# Mutating a nanobody against the molybdopterin converting factor small subunit

The target is the small subunit of molybdopterin converting factor from unclassified Halobacteriales.

Target sequence: MRWKLFATLAETAGTSKLDVAADSAEPTLREAVDALLVAEPELETQLLDSEGELRSHIHLLCDGEDPFRAADGWETDVAAVDEIALFPPVTGG

Starting nanobody, numbered sequentially rather than by an antibody scheme: QVQLVESGGGSVQPGESLRLSCQASGRISDNYIMAWYRQAPGKQRELVARISLLGYSDYGDSAWGRFTISRDNTRNTVYLQMTSLNVEDTAVYYCNGLFPPPDDKYIVRSYWGRGTQVTVSS

Predicted starting complex, target first:
Amino acid sequence: MRWKLFATLAETAGTSKLDVAADSAEPTLREAVDALLVAEPELETQLLDSEGELRSHIHLLCDGEDPFRAADGWETDVAAVDEIALFPPVTGG
Amino acid sequence: QVQLVESGGGSVQPGESLRLSCQASGRISDNYIMAWYRQAPGKQRELVARISLLGYSDYGDSAWGRFTISRDNTRNTVYLQMTSLNVEDTAVYYCNGLFPPPDDKYIVRSYWGRGTQVTVSS
Repeated sequence: MRWKLFATLAETAGTSKLDVAADSAEPTLREAVDALLVAEPELETQLLDSEGELRSHIHLLCDGEDPFRAADGWETDVAAVDEIALFPPVTGG
Repeated sequence: QVQLVESGGGSVQPGESLRLSCQASGRISDNYIMAWYRQAPGKQRELVARISLLGYSDYGDSAWGRFTISRDNTRNTVYLQMTSLNVEDTAVYYCNGLFPPPDDKYIVRSYWGRGTQVTVSS
């Protein structure tokens, strides 16, 4: 999966773009995000709350579309997704 | 190479409890995510419980309030404590883990156990 990270997320990862290879036959968004977190563990506190849900001020787009609004959320099939983008909140907190 | 071995399955009556264990062995890095899935006959595999790198727990709708996932990182083992079991919990329970190889953290491998049968019947 190709990832695009913005602002503080890019600073934490040390890059704005990275590739995380995973060998899942039927990848869901949950599995793709978990693979990212295994590769970049310092991102977890920035992306997820204590219940494992996406923090409300984080935006996630699969090829420019919000899967939590327009698809199956965490269960969204991402096999055909080219890029997942992650946007943190604006600096101010 | 990582191997996942489930244990603790069996036959129980409605209302009883079971504790499943999944032990990971082989070349294991410190950063991995573990989960329990289940598949009943004629149904799709579904998430039961997931435990994050920081130990946060996430549960599927069918497990919420009745099951507890936990991990022991010193033994690379994940547990599923199941309580108030009913006939609808009858399934094969699979352990799943996401592990990077030690040499390249950007190549993440998904591993599955063989499953352990849980049967709830009166």

All structures here are computer models, and every effect on binding is a prediction drawn from those models rather than a measurement.

## 1. D58T

The CDR2 mutant D58T is predicted to bind more tightly than the starting nanobody. Binder D58 forms a salt bridge with target R30, but it also lies near the negative charge of target E53. Threonine gives up the salt bridge, removes that repulsion and hydrogen bonds to the backbone of target E51. A neutral polar side chain apparently suits this acidic loop better than another acid. This mutant becomes the working design.

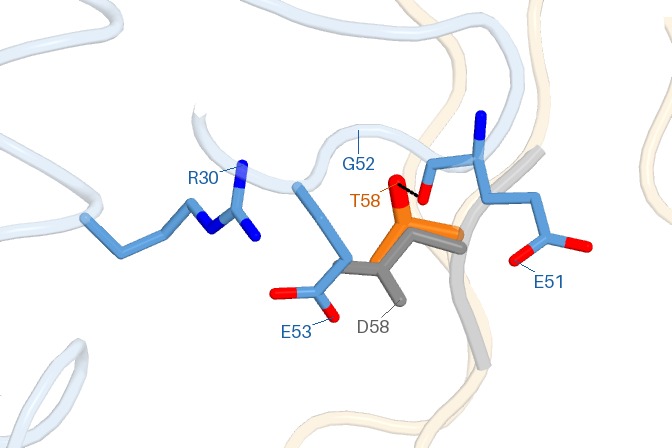
D58T beside target R30, E51, G52 and E53, with the old side chain in gray, the new one in orange and target residues in blue. Here and below, any dashes link polar atoms that lie close in one sampled model; some don't hold up in repeat predictions, and the text doesn't count them.

## 2. R50K/L53M

Making R50K/L53M in CDR2 is expected to give a weaker binder, so neither mutation is kept. Lysine preserves the salt bridge that binder R50 makes with target D34. However, it no longer rests against target R30, while remaining near that like charge. Binder L53 lies against target L37, V38 and P41, and its backbone hydrogen bonds to target E44; methionine holds none of these contacts. The bond from binder T58 to target E51 also disappears. Either mutation could be responsible.

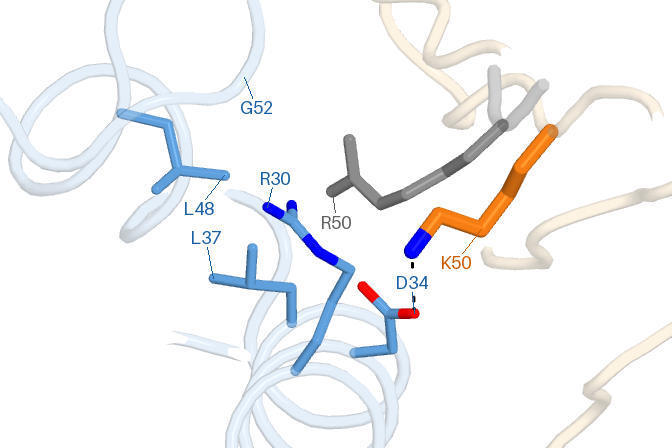
R50K with target R30, D34, L37, L48 and G52.

## 3. L53N

L53N is predicted to bind about as tightly as the working design and is not adopted. Asparagine loses the leucine's hydrophobic contacts with target L37, V38 and P41, and only grazes target E44. Elsewhere, binder K105 gains a hydrogen bond to the backbone of target A39. That gain may offset the loss, or the leucine may contribute less than its contacts suggest.

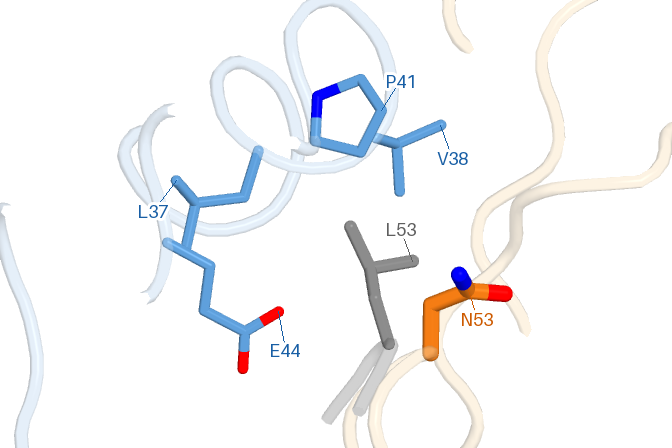
L53N with target L37, V38, P41 and E44.

## 4. N31D

By the model, the CDR1 mutant N31D is neither more nor less likely to bind. Asparagine and aspartate have nearly the same shape, and each sits against target P41, which offers no partner for a charge. A salt bridge appears between binder R45 and target E31 without evident benefit. The working design keeps N31.

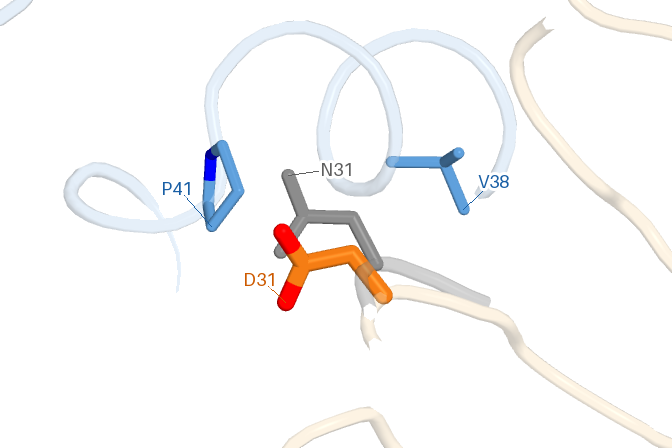
N31D next to target V38 and P41.

## 5. P101A/K105R

With P101A/K105R in CDR3, the nanobody is predicted to bind far more tightly. Binder K105 pairs with target E40 in the starting model, but has no lasting contact in the working design. Arginine forms a salt bridge with that glutamate, plausibly because its longer reach and broad guanidinium group hold a carboxylate more readily. Binder L53 meanwhile loses touch with target V38.

Neither proline nor alanine at binder position 101 engages the target, although removing a proline could let the loop settle differently. The salt bridge is the more visible explanation, but the two effects cannot be separated. Both mutations join D58T in the working design.

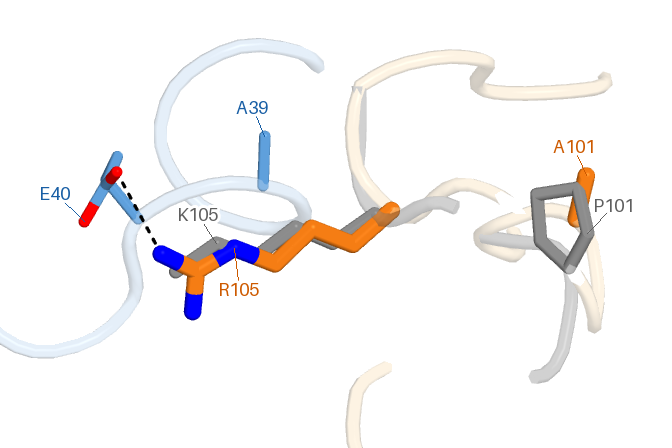
K105R and P101A with target A39 and E40.

## 6. L53N

On the updated working design, L53N leaves predicted binding essentially unchanged. Binder L53 now touches target L37 and P41, whereas asparagine makes no persistent contact. This time nothing is gained elsewhere, which strengthens the inference that the leucine's contacts add little. The mutation is not carried forward.

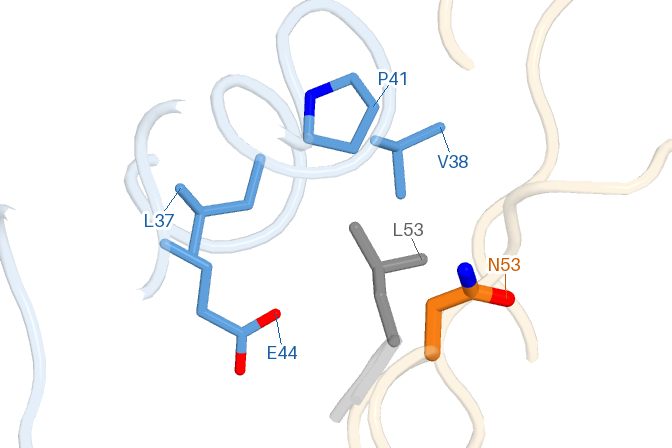
L53N near target L37, V38, P41 and E44.

## 7. Y32W/R50D

Y32W/R50D is far less likely to bind, by the model, and is discarded. The mutant cannot be placed reliably on the target, so its contacts are unknown. In the working design, Y32 in CDR1 only brushes target V38, while binder R50 forms a salt bridge with target D34. An aspartate at position 50 would face that acid with a like charge, which is a plausible cause. The bulkier tryptophan may also contribute.

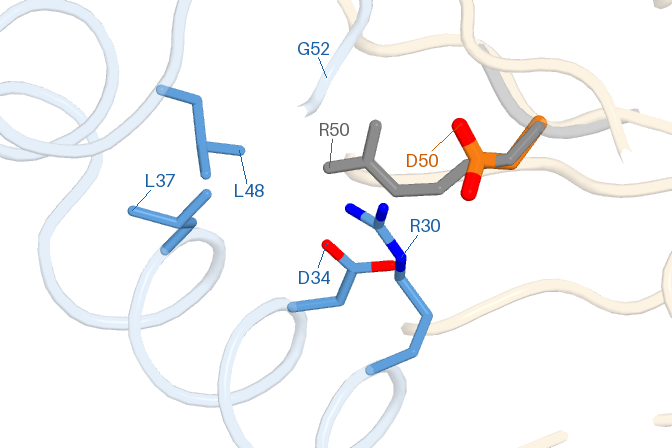
R50D, overlaid on the working design's pose, with target R30, D34, L37, L48 and G52.

## 8. L53N/S57A

The CDR2 pair L53N/S57A is expected to make neither a stronger nor a weaker binder. Asparagine trades the leucine's contacts with target L37 and P41 for a faint one with target E44. At binder position 57, serine and alanine both skim target S50 and E51, so the serine hydroxyl seems dispensable. The working design stays as it is.

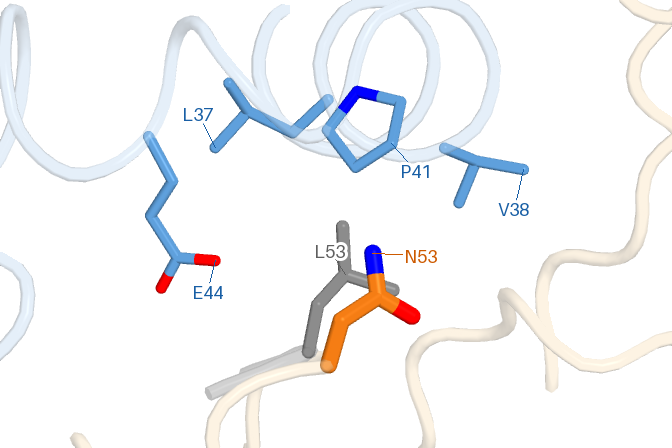
L53N shown against target L37, V38, P41 and E44.

## 9. P100A

Predicted binding holds level with P100A in CDR3. The proline ring rests on target V38, which the smaller alanine hardly reaches, and binder R109 comes into contact with target D23. The proline's contact may be minor, or the new one may compensate for it. P100 stays in the working design.

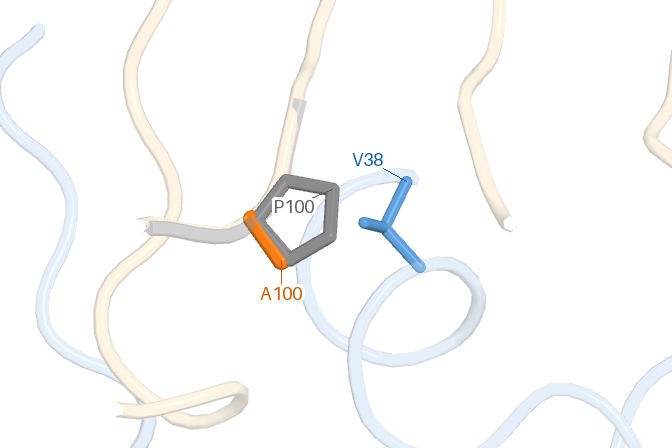
P100A beside target V38.

## 10. Y106H/S110T

The CDR3 mutant Y106H/S110T is about as likely to bind as the working design, by the model, and is set aside. Histidine does most of what tyrosine does: it lies against target L18 and A39, hydrogen bonds to target E40 and keeps the backbone pairing with the target strand at A21. Only the packing against E40 is lost. Threonine retains the bond from the binder's backbone to target D23 and adds one from its side chain. Both changes may be neutral, or a small loss and gain may cancel.

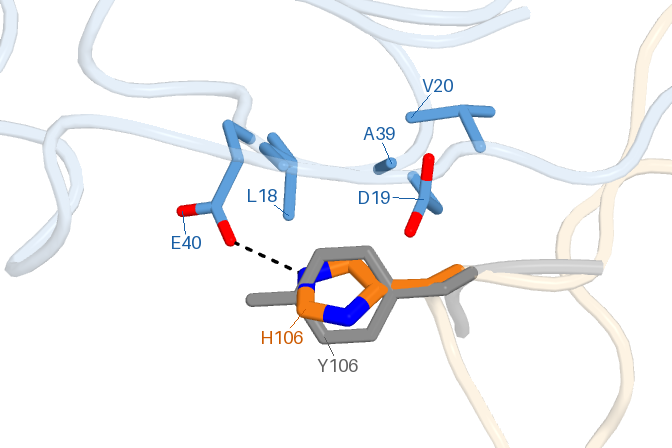
Y106H with target L18, D19, V20, A39 and E40.

## 11. I33K/S57K

I33K/S57K is predicted to bind far more weakly and is dropped. The model finds no dependable arrangement for the complex, leaving only the old contacts to interpret. Binder I33, in CDR1, sits on the target helix at D34 and V38, while binder S57 is peripheral. Replacing a packed, branched hydrophobic side chain with a long charged one is the likelier problem, though neither mutation is tested alone. Added positive charge does not automatically suit an acidic target.

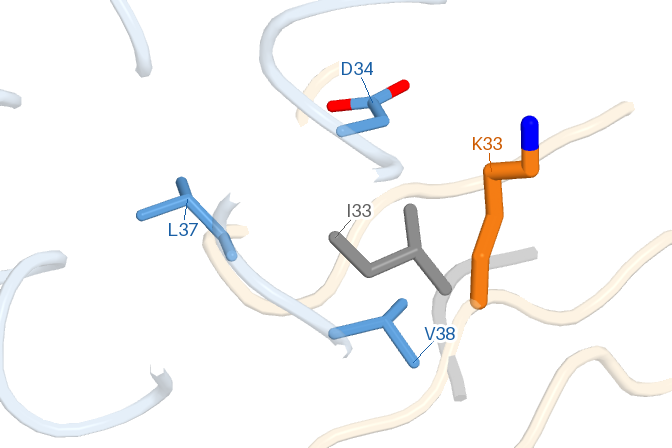
I33K with target D34, L37 and V38.

## 12. S52H/Y56R

A weaker binder is expected from S52H/Y56R in CDR2. Binder S52 hydrogen bonds to target E44; histidine instead bonds to target D34 and presses against target E44 and L48. Arginine keeps the tyrosine's contact with target S50, reaches target T45, forms a salt bridge with E44 and bonds to the backbone of target D49. It also approaches the like charge of target R55.

Nearby, binder R50 loses its packing against target D34, binder L53 leaves target L37, and binder T58 loses its bond to target E51. The new side chains may gain their contacts by displacing their neighbors. Neither is kept.

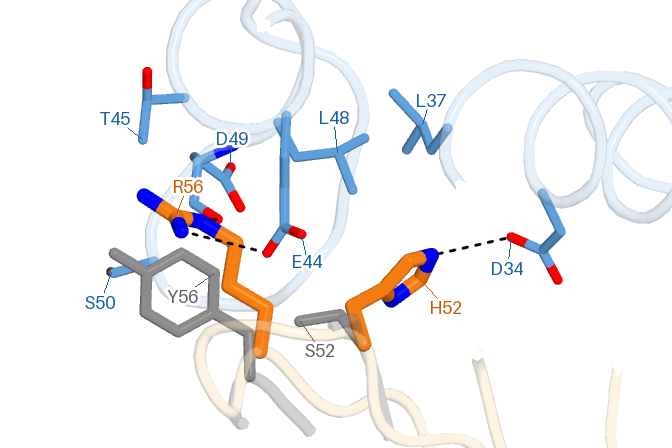
Y56R and S52H among target D34, L37, E44, T45, L48, D49 and S50.

## 13. R109K

R109K makes no appreciable difference to predicted binding. At this CDR3 position, arginine and lysine carry the same charge and make only glancing contact with target D23, so there seems little to gain or lose. The working design retains R109.

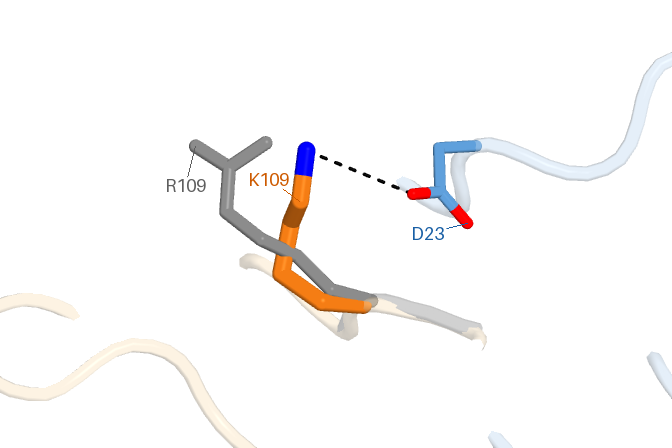
R109K next to target D23.

## 14. P102A

The CDR3 mutant P102A is expected to be about as strong a binder as the working design. Neither side chain stays in contact with the target. Binder L98 picks up a contact with target E31, which hints at a small adjustment of the loop. The proline appears replaceable, but the mutation is not taken forward.

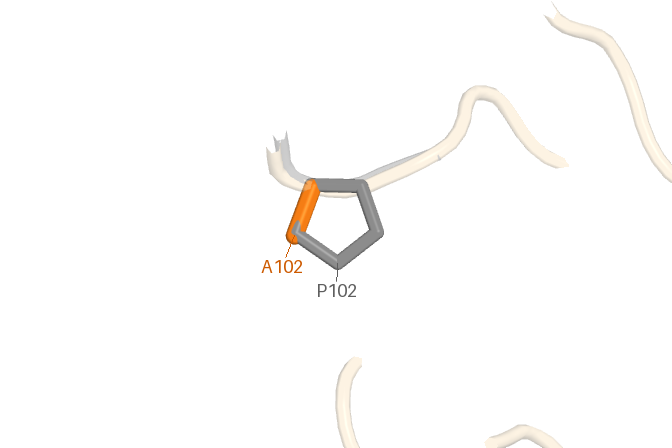
P102A, with no target residue near enough to be drawn.

## 15. R50G

R50G makes the nanobody less likely to bind, by the model, and is rejected. Glycine removes the salt bridge with target D34 and the packing against target R30 and D34. Binder T58 also loses its bond to target E51 and touches target G52 instead. This single mutation isolates position 50: the arginine's contacts, and perhaps its support of neighboring residues, seem to outweigh any repulsion from target R30.

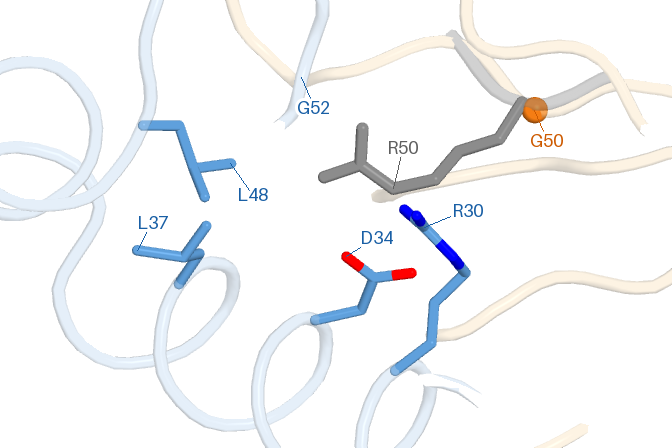
R50G with target R30, D34, L37, L48 and G52.

## 16. S57A

On its own, S57A is predicted to bind much as the working design does. Alanine, like serine, only skims the target loop at S50 and E51. This agrees with L53N/S57A and suggests that the hydroxyl does little at the interface. The serine is left in place.

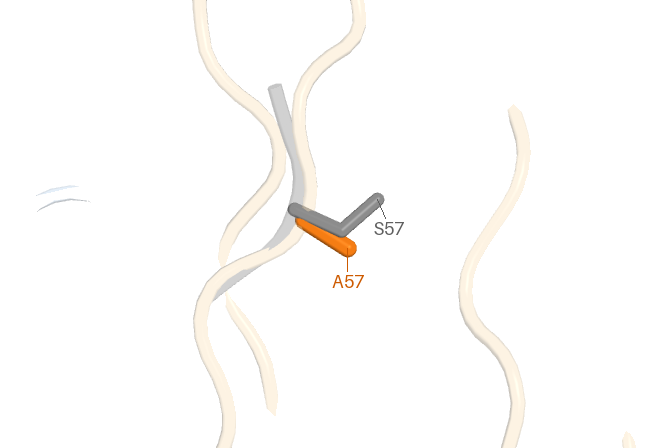
S57A, with no target residue close enough to appear.

## 17. L53W/Y106W

The double tryptophan mutant L53W/Y106W is predicted to bind more weakly and is not kept. Binder W53 fails to hold the leucine's contacts with target L37 and P41. Binder W106 keeps the tyrosine's packing and backbone pairing and also reaches target V20, but loses the hydrogen bond to target E40.

Other contacts shift too. Binder R50 no longer lies against target R30 and D34, and binder L54 leaves target E44. Binder Y56 gains target E44 and T45, and binder R105 bonds to the backbone of target A39. Extra bulk unsettling CDR2, the missing bond to E40, or both could explain the result.

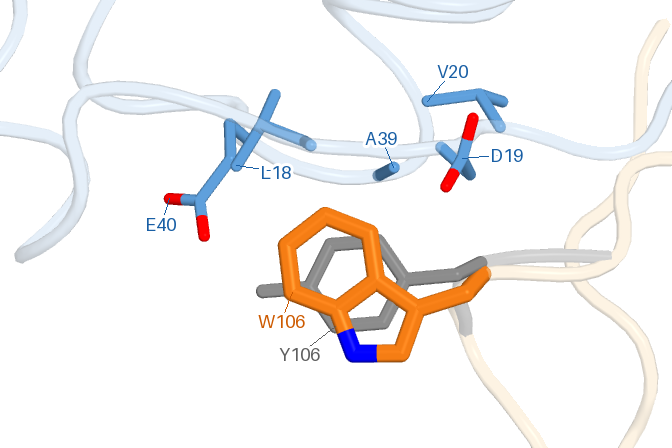
Y106W with target L18, D19, V20, A39 and E40.

## 18. L53Y/V108A

L53Y/V108A is expected to be a weaker binder, so the working design is unchanged. Tyrosine at binder position 53 finds no stable contact. In CDR3, binder V108 fills the space between target V20 on the strand and target A35 and V38 on the helix. Alanine keeps the backbone pairing with target A21 and touches target A22 and A35, but loses V20 and V38.

Binder T58 also loses its bond to target E51. New contacts from binder Y56 to target E44 and L48, and from binder L98 to target A35, do not make up the difference. Poorer hydrophobic filling at position 108 is a reasonable explanation, though the tyrosine may share the blame.

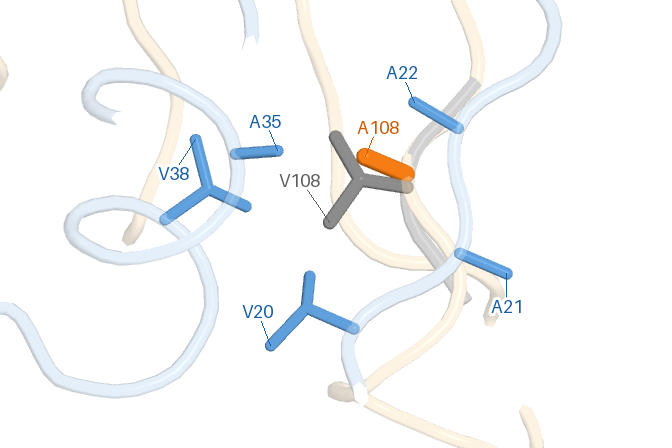
V108A with target V20, A21, A22, A35 and V38.

## The resulting design and what the predictions favor

The best design overall is D58T/P101A/K105R, which is predicted to bind far more tightly than the starting nanobody and has a confidently modelled interface.

Final sequence: QVQLVESGGGSVQPGESLRLSCQASGRISDNYIMAWYRQAPGKQRELVARISLLGYSTYGDSAWGRFTISRDNTRNTVYLQMTSLNVEDTAVYYCNGLFPAPDDRYIVRSYWGRGTQVTVSS

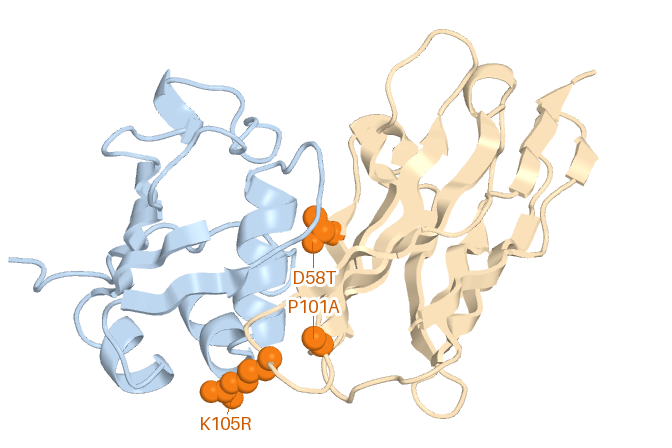
The whole final complex, with the target in pale blue, the binder in pale orange and the side chains that differ from the start as orange spheres.

The predictions favor a binder that covers the target's hydrophobic patch around V20, A35 and V38 and meets the surrounding acids with well-placed partners. In CDR3, that means arginine at 105 facing target E40, a gain seen only together with alanine at 101. Binder positions 106 and 108 pair their backbones with target A21. Position 106 appears to suit a ring that can also hydrogen bond to target E40, such as tyrosine or histidine. Branched hydrophobic side chains seem preferred at binder positions 108 and 33, though that evidence comes from double mutants.

In CDR2, the predictions favor arginine at 50 against target D34, and threonine over aspartate at 58 beside the acidic loop. The threonine's bond to the backbone of target E51 is missing in several mutants predicted to bind more weakly. Binder S52 and Y56 fare better together than a histidine and arginine pair. Binder positions 31, 57, 100, 102 and 109 tolerate the conservative or alanine replacements tried, and position 53 accepts asparagine.

The predictions argue against removing binder R50 and, less directly, against reversing its charge, putting a charge at 33 or shrinking 108. Methionine, tryptophan and tyrosine at 53 find no lasting contact and appear only in double mutants expected to be weaker. Extra bulk or positive charge is best avoided where it would displace the contacts already in place.